Nanobody designs against an ASCH domain-containing protein

The binder covers a largely hydrophobic patch of the target, an ASCH domain-containing protein. Valine, phenylalanine and tryptophan side chains on β-strands form its centre, bordered by the amino terminus, a proline-containing loop and a short helix.

Target sequence: MAILLSIKPVYVKKIFSGEKTVEFRKAKPNYPPSVIFIYEGSPTKKIVGWFTVKKIFSGTPNEIWARYGTVGGISKKMFFEYCSDSKQIFAFEIDKKSRFPNPIDPLKIDPNFSPPQNFSYRNYPLAQSGVNEQMELDHV

Starting nanobody: DVQLVESGGGLVQPGGSLRLSCAASESGFRSPLMAWYRQGPGEQRELVAVILRDGITLYADSVKGRFTISRDNAKNMVYLLMSNLRPEDTAVYYCNRDVEAPWGQGTQVTVSS

This is the structural model for those sequences.
Amino acid sequence: MAILLSIKPVYVKKIFSGEKTVEFRKAKPNYPPSVIFIYEGSPTKKIVGWFTVKKIFSGTPNEIWARYGTVGGISKKMFFEYCSDSKQIFAFEIDKKSRFPNPIDPLKIDPNFSPPQNFSYRNYPLAQSGVNEQMELDHV
Amino acid sequence: DVQLVESGGGLVQPGGSLRLSCAASESGFRSPLMAWYRQGPGEQRELVAVILRDGITLYADSVKGRFTISRDNAKNMVYLLMSNLRPEDTAVYYCNRDVEAPWGQGTQVTVSS
């Protein structure tokens, strides 16, 4: 199983530099992904690489910040602004990561592609078993 | 230690087909994904195709619709079926789990009339 996450360029840079070792989200997938593909937002708008998740930890914004604030690659102010009124935040601990040598344009793969606001399920198109699992989508 | 052995390259005419093979060690094959890369003369190495252990695939724009990546988990093999080959597909082709892992020797594909 793979999912696609939309991540701003500043945070993508921090993932690959090693400064950011956790990704914060307001929701998690129904099934643990084997790989998370990184869609880098504007201006890039392309799939630039991938990471794997070691563990998903959940908690209140305060609990998550206390545990991961120094490795999230985001200021305290921006983290709590992102969390807004959410009572639960998920921290995806990054394990392995790799940048593609050339980014991949998802519009050339699927002309109907729209960047996910949180994450989207990516199916194997010709080997599909006939069951699509729709990932829960949250607005950020 | 990951050992990767690429094979199946050769000389082919434009429009032709080739099937590349990659034999990977068990530790390499336990990677969350395997990929084919290529490097043309004087060029940087580029991603061609990705395959996950569960068979999900992703293709570079330049090869979409012409190349098919597949894997046989029982044999620890990854394949690249290349169809409708063009001179610009001429390169050394490598399989690997990511760009930072040790590379194999690769296999040369030459598309020329």

All structures and binding effects here come from computation, with none measured. Residues are numbered sequentially along each chain, without an antibody numbering scheme. Every replacement is in the binder, and each design is built on and compared with the reference, the best design so far, initially the starting nanobody.

Replacing leucine 58 with tyrosine is predicted to be very damaging. Leu58, in CDR2, rests against the target's Phe37, Phe100 and Ile104. The design has no reliable pose, but a rigid ring with a hydroxyl may fit poorly among these nonpolar side chains.

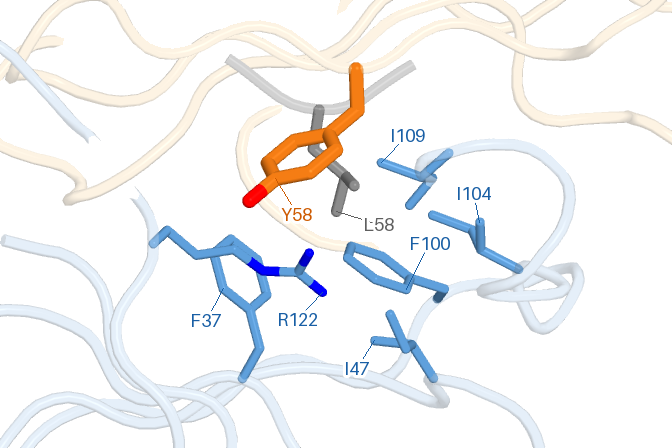
Leucine 58 to tyrosine near target Phe37, Phe100 and Ile104, with the old side chain gray, the new one orange and target residues blue. Each close-up shows one of several predicted models, with close polar atoms joined by dashes; a bond that most other predictions lack is treated as absent in the text.

Changing leucine 58 to threonine also comes out far behind in the prediction, with an uncertain pose. Threonine is shorter and more polar, and probably cannot fill the space leucine occupies. Together, these designs suggest that the site needs both leucine's size and its hydrophobicity.

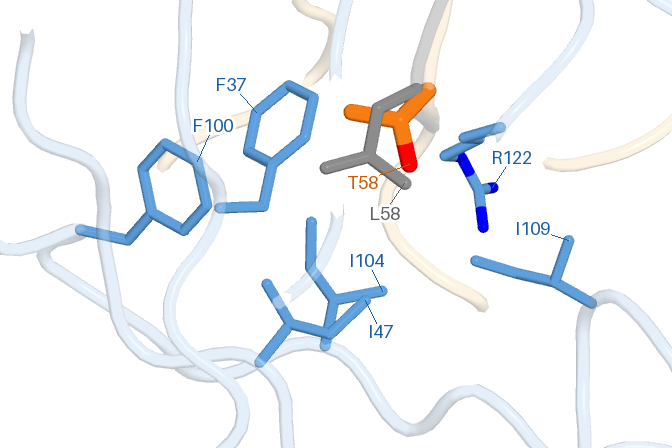
Leucine 58 to threonine, overlaid on the reference pose, near target Phe37, Phe100 and Ile104.

With isoleucine 56 to arginine and tyrosine 59 to serine, the design is predicted to bind much more weakly. In CDR2, Ile56 lies against the target's Met1, while Tyr59 grazes target Ile104 and Ile109. Adding charge or removing the ring could be costly, but no dependable pose emerges and the effects cannot be separated.

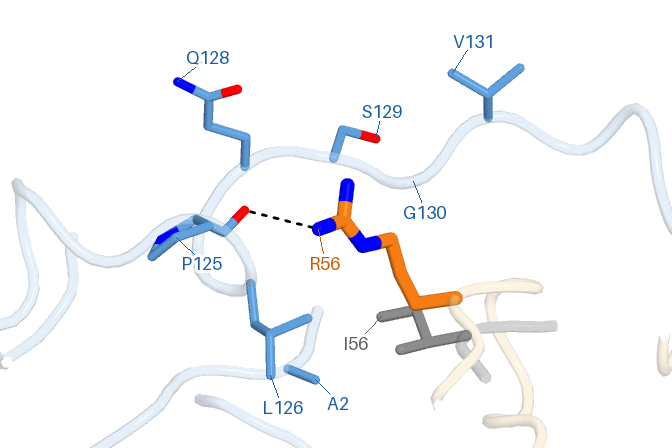
Isoleucine 56 to arginine near target Ala2, Pro125 and Leu126.

The replacement of leucine 52 with methionine is inferior by the score. This CDR2 leucine meets the target's Ala2, Val35 and Phe37. Methionine's placement is uncertain, but since it is also hydrophobic, leucine's compact, branched shape may be what matters.

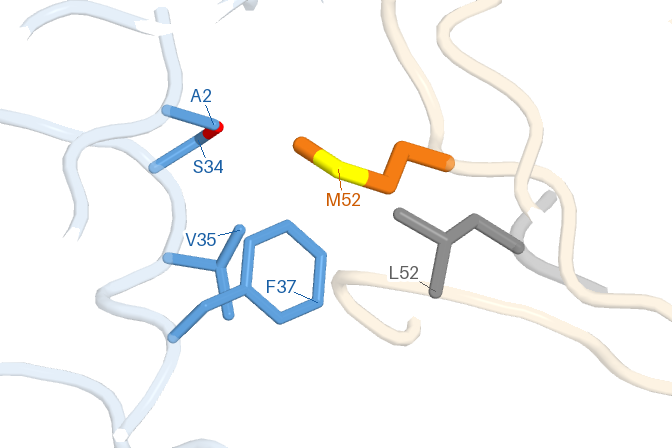
Leucine 52 to methionine near target Ala2, Val35 and Phe37.

For leucine 33 to phenylalanine, the predicted effect is strongly negative. Leu33, in CDR1, sits against the target's Val35 and Trp50. The ring may be too bulky there, although no reliable pose is available to show a clash.

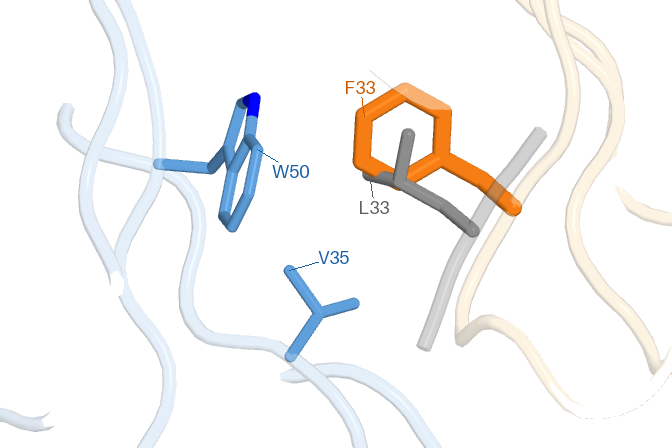
Leucine 33 to phenylalanine near target Val35 and Trp50.

A design combining proline 32 to phenylalanine, leucine 33 to valine, valine 50 to isoleucine and aspartate 54 to tyrosine comes out far behind in the prediction. In the reference, Pro32 touches target Trp50 and Thr52, Leu33 touches target Val35 and Trp50, and Val50 touches target Phe100. Asp54 hydrogen-bonds to the backbone of target Met1. With so much altered and the pose unresolved, no single replacement can be blamed.

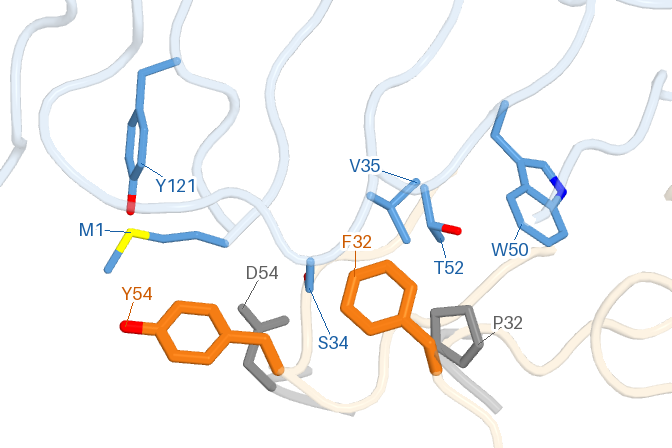
Proline 32 to phenylalanine and aspartate 54 to tyrosine, overlaid on the reference pose, near target Met1, Trp50 and Thr52.

Together, proline 32 to isoleucine, aspartate 54 to tyrosine, glycine 55 to arginine and aspartate 98 to phenylalanine are predicted to be very damaging. The first two again alter contacting residues. Gly55 has no steady contact, and Asp98, in CDR3, only brushes target Trp50 and Ser98. No trustworthy pose results, and either crowding or altered loop shapes could be responsible.

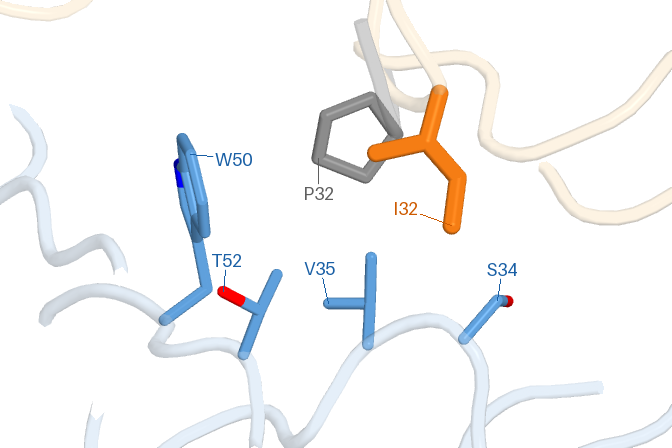
Proline 32 to isoleucine, overlaid on the reference pose, near target Val35, Trp50 and Thr52.

On its own, proline 32 to leucine is far inferior by the score, and its pose is uncertain. Leucine could offer hydrophobic contact to target Trp50 and Thr52, but lacks the ring that restrains proline's backbone. CDR1 may depend on that restraint or on proline's compactness.

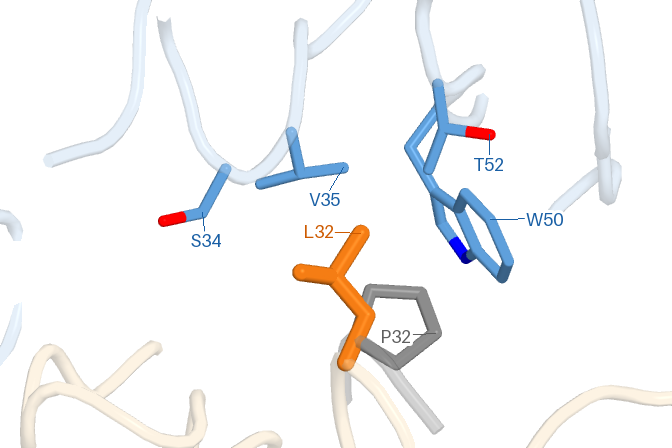
Proline 32 to leucine near target Val35, Trp50 and Thr52.

Changing valine 99 to glutamate is predicted to be advantageous, and this design becomes the reference. Both side chains lie against the target's Pro101 from CDR3, so the contacts do not explain the gain. A negative charge may suit the neighbourhood of target Arg99, though no salt bridge is seen.

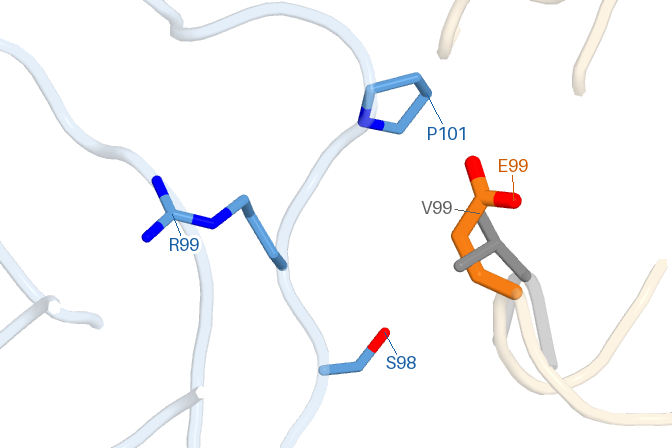
Valine 99 to glutamate near target Ser98, Arg99 and Pro101.

Pairing proline 32 to histidine with aspartate 98 to asparagine has a strongly negative predicted effect. Both binder positions lie near target Trp50, and the design has no reliable pose. Losing the proline fits the earlier results, but losing the charge could also contribute.

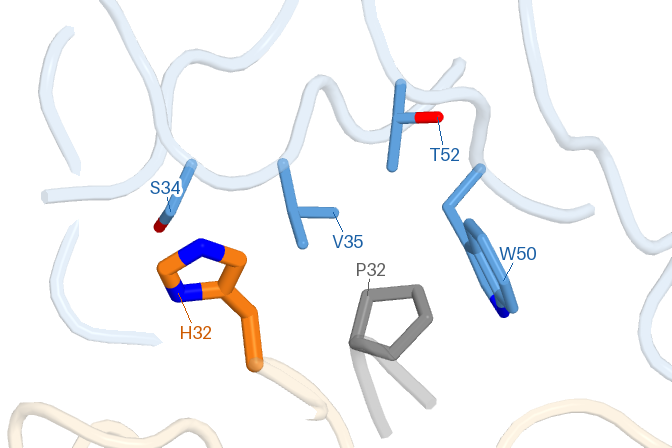
Proline 32 to histidine near target Val35, Trp50 and Thr52.

The design with leucine 33 to glutamate and isoleucine 56 to valine is predicted to bind much more weakly. It puts a charge where leucine meets target Trp50 and shortens the side chain touching target Met1. Burying a carboxylate is a plausible cost, but the pose is uncertain and neither replacement is isolated.

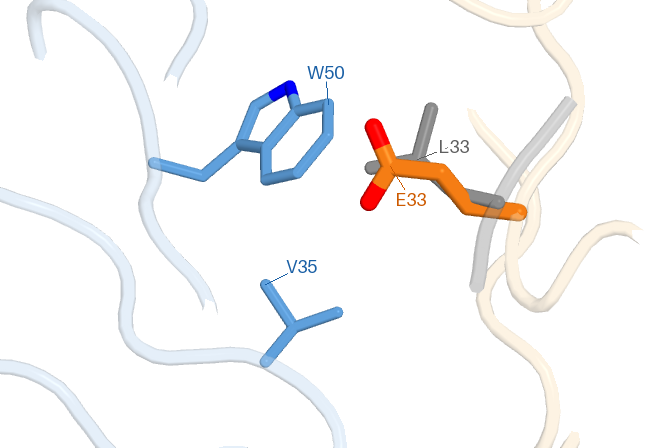
Leucine 33 to glutamate, overlaid on the reference pose, near target Val35 and Trp50.

Threonine 57 to serine with aspartate 98 to tryptophan comes out far behind in the prediction. Thr57, in CDR2, has no steady target contact, and Asp98 only skims target Trp50 and Ser98. Swapping a small acid for a large ring is the more drastic change, though without a dependable pose its role is conjecture.

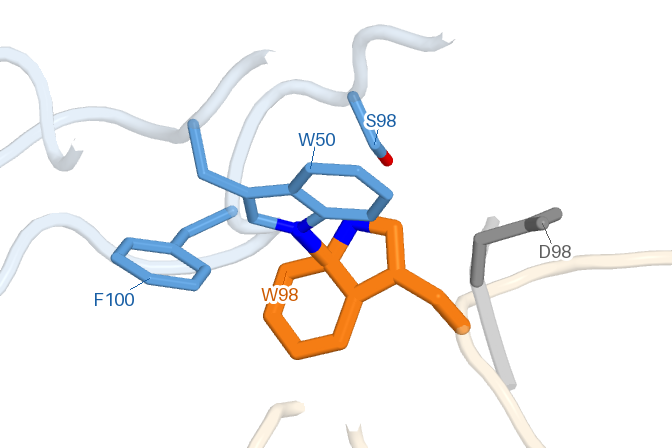
Aspartate 98 to tryptophan near target Trp50, Ser98 and Phe100.

Aspartate 98 to asparagine alone is predicted to be very damaging and leaves the pose unresolved. Aspartate's slight contact with the target does not explain this. Because asparagine is nearly the same size, the carboxylate itself seems important, perhaps for shaping CDR3 or complementing nearby positive charge.

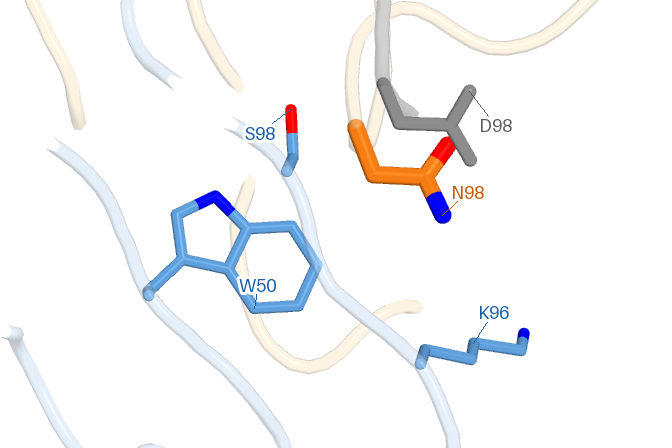
Aspartate 98 to asparagine near target Trp50, Lys96 and Ser98.

Combining leucine 58 to glutamate with tyrosine 59 to serine is far inferior by the score. Leu58's partners, target Phe37, Phe100 and Ile104, offer little to a charged group, and serine is unlikely to keep Tyr59's light touch on target Ile104. The pose is uncertain, and either replacement may contribute.

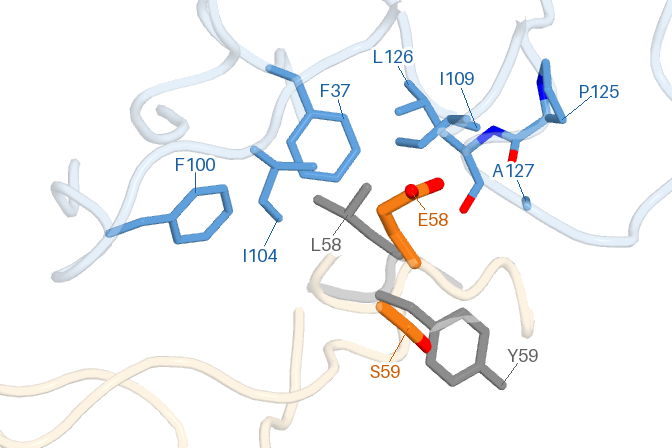
Leucine 58 to glutamate and tyrosine 59 to serine, overlaid on the reference pose, near target Phe37, Phe100 and Ile104.

With isoleucine 56 to phenylalanine and threonine 57 to serine, the design is predicted to bind more tightly and becomes the reference, retaining Glu99. Where Ile56 touched target Met1, Phe56 reaches target Phe37 and Arg122, both good partners for an aromatic ring. Position 57 still makes no steady contact. The binder's Leu33 and Val50 also gain contact with target Phe37, and Pro32 shifts from target Trp50 to Val35. The ring is a plausible source of the gain, but is not tested alone.

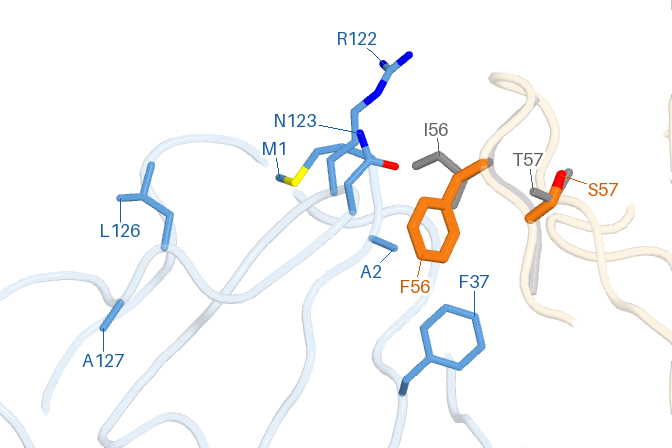
Isoleucine 56 to phenylalanine and threonine 57 to serine near target Met1, Phe37 and Arg122.

For leucine 52 to phenylalanine with aspartate 54 to tyrosine, the predicted effect is strongly negative. Leu52 fits against target Ala2, Val35 and Phe37. Asp54 now has a salt bridge to target Arg122 as well as its hydrogen bond to the target's Met1 backbone. The rings may crowd this corner or disrupt those polar contacts, but no reliable pose distinguishes the possibilities.

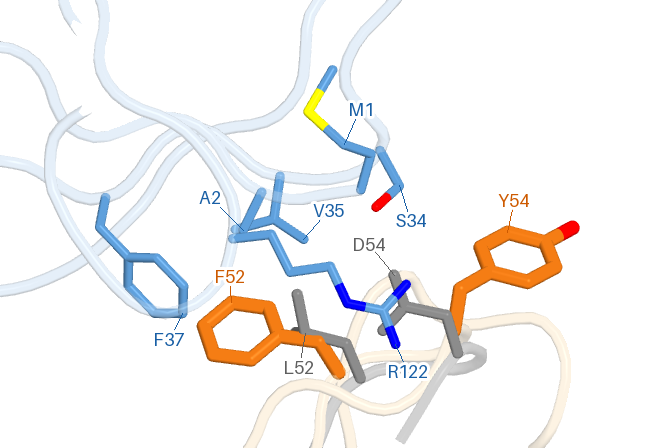
Leucine 52 to phenylalanine and aspartate 54 to tyrosine, overlaid on the reference pose, near target Met1, Val35, Phe37 and Arg122.

Leucine 52 to tyrosine comes out behind in the prediction. Tyr52 keeps target Ala2 and Val35, adds Met1 and hydrogen-bonds to Ser34, but loses Phe37. Elsewhere, binder Leu58 gains target Ile47, while Val50 loses target Phe37 and Asp54 loses its hydrogen bond to target Met1. The new contacts apparently do not compensate for the disturbed fit.

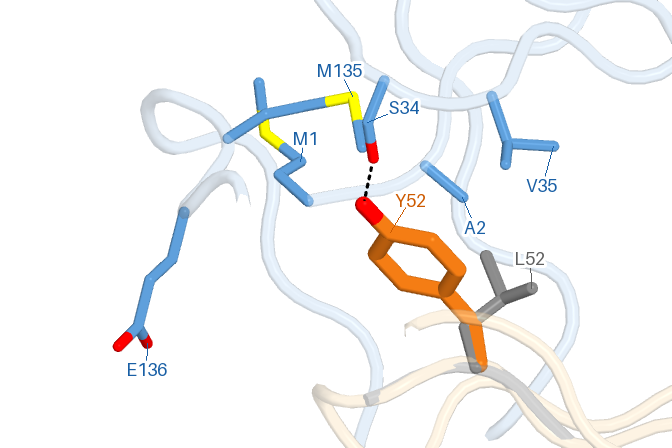
Leucine 52 to tyrosine, with the old binder overlaid on the new pose, near target Met1, Ala2, Ser34 and Val35.

The combination of leucine 33 to valine, arginine 53 to serine, aspartate 54 to asparagine and glutamate 100 to asparagine is superior by the score and becomes the reference. Val33 keeps target Trp50 and trades Phe37 for Val35. Asn54 preserves the hydrogen bond to target Met1 without the salt bridge to Arg122. Position 53 remains out of steady contact, Asn100 newly grazes target Lys97, and binder Val50 loses target Phe100. These contacts do not clearly explain the gain, and no replacement can be credited individually.

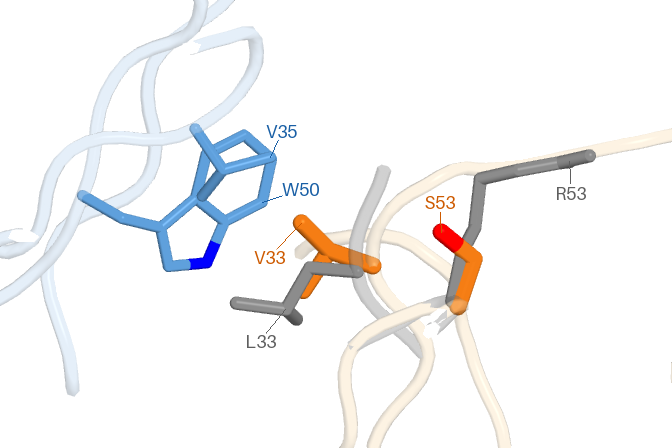
Leucine 33 to valine and arginine 53 to serine, with the old binder overlaid on the new pose, near target Val35 and Trp50.

This design is the best overall. It has a confidently modelled interface and is predicted to bind much more tightly than the starting nanobody. It carries forward Val33, Ser53, Asn54, Phe56, Ser57, Glu99 and Asn100.

Final sequence: DVQLVESGGGLVQPGGSLRLSCAASESGFRSPVMAWYRQGPGEQRELVAVILSNGFSLYADSVKGRFTISRDNAKNMVYLLMSNLRPEDTAVYYCNRDENAPWGQGTQVTVSS

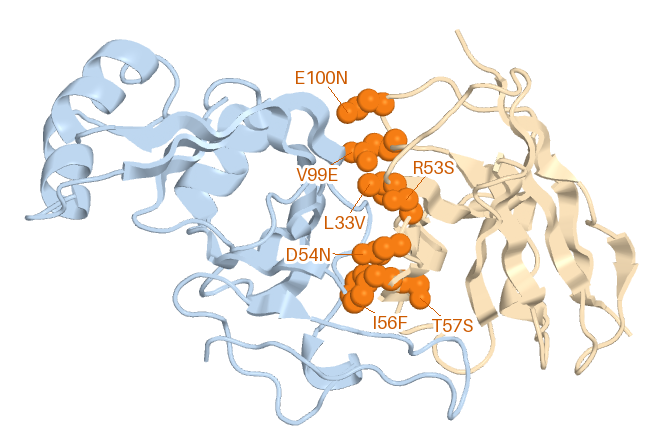
The final complex, with the target pale blue, the binder pale orange and side chains that differ from the start as orange spheres.

The predictions favor a close hydrophobic fit around the target's Val35, Phe37, Trp50 and Ile104. In the binder, this means proline at 32, a modest aliphatic side chain at 33, and leucine at 52 and 58. Phenylalanine at 56 appears to suit the area of target Phe37, Arg122 and Tyr124. Around this core, the favored designs have aspartate or asparagine at 54 to hydrogen-bond with the target's Met1 backbone, aspartate at 98 beside target Trp50, and glutamate at 99, which finally lies against target Arg99.

The framework contacts are never varied, so their preferences are unknown. Binder Tyr37 and Leu47 cover the target loop from Phe100 to Ile104, while Asp61 and Lys64 make polar contacts with target Lys108. The predictions argue against replacing binder Pro32, neutralising Asp98, placing aromatic rings at 33, 52 or 58, or putting polar side chains at 58. Tyrosine at 54, serine at 59 and charges at 33 or 56 also look unpromising, though they are tested only in combinations.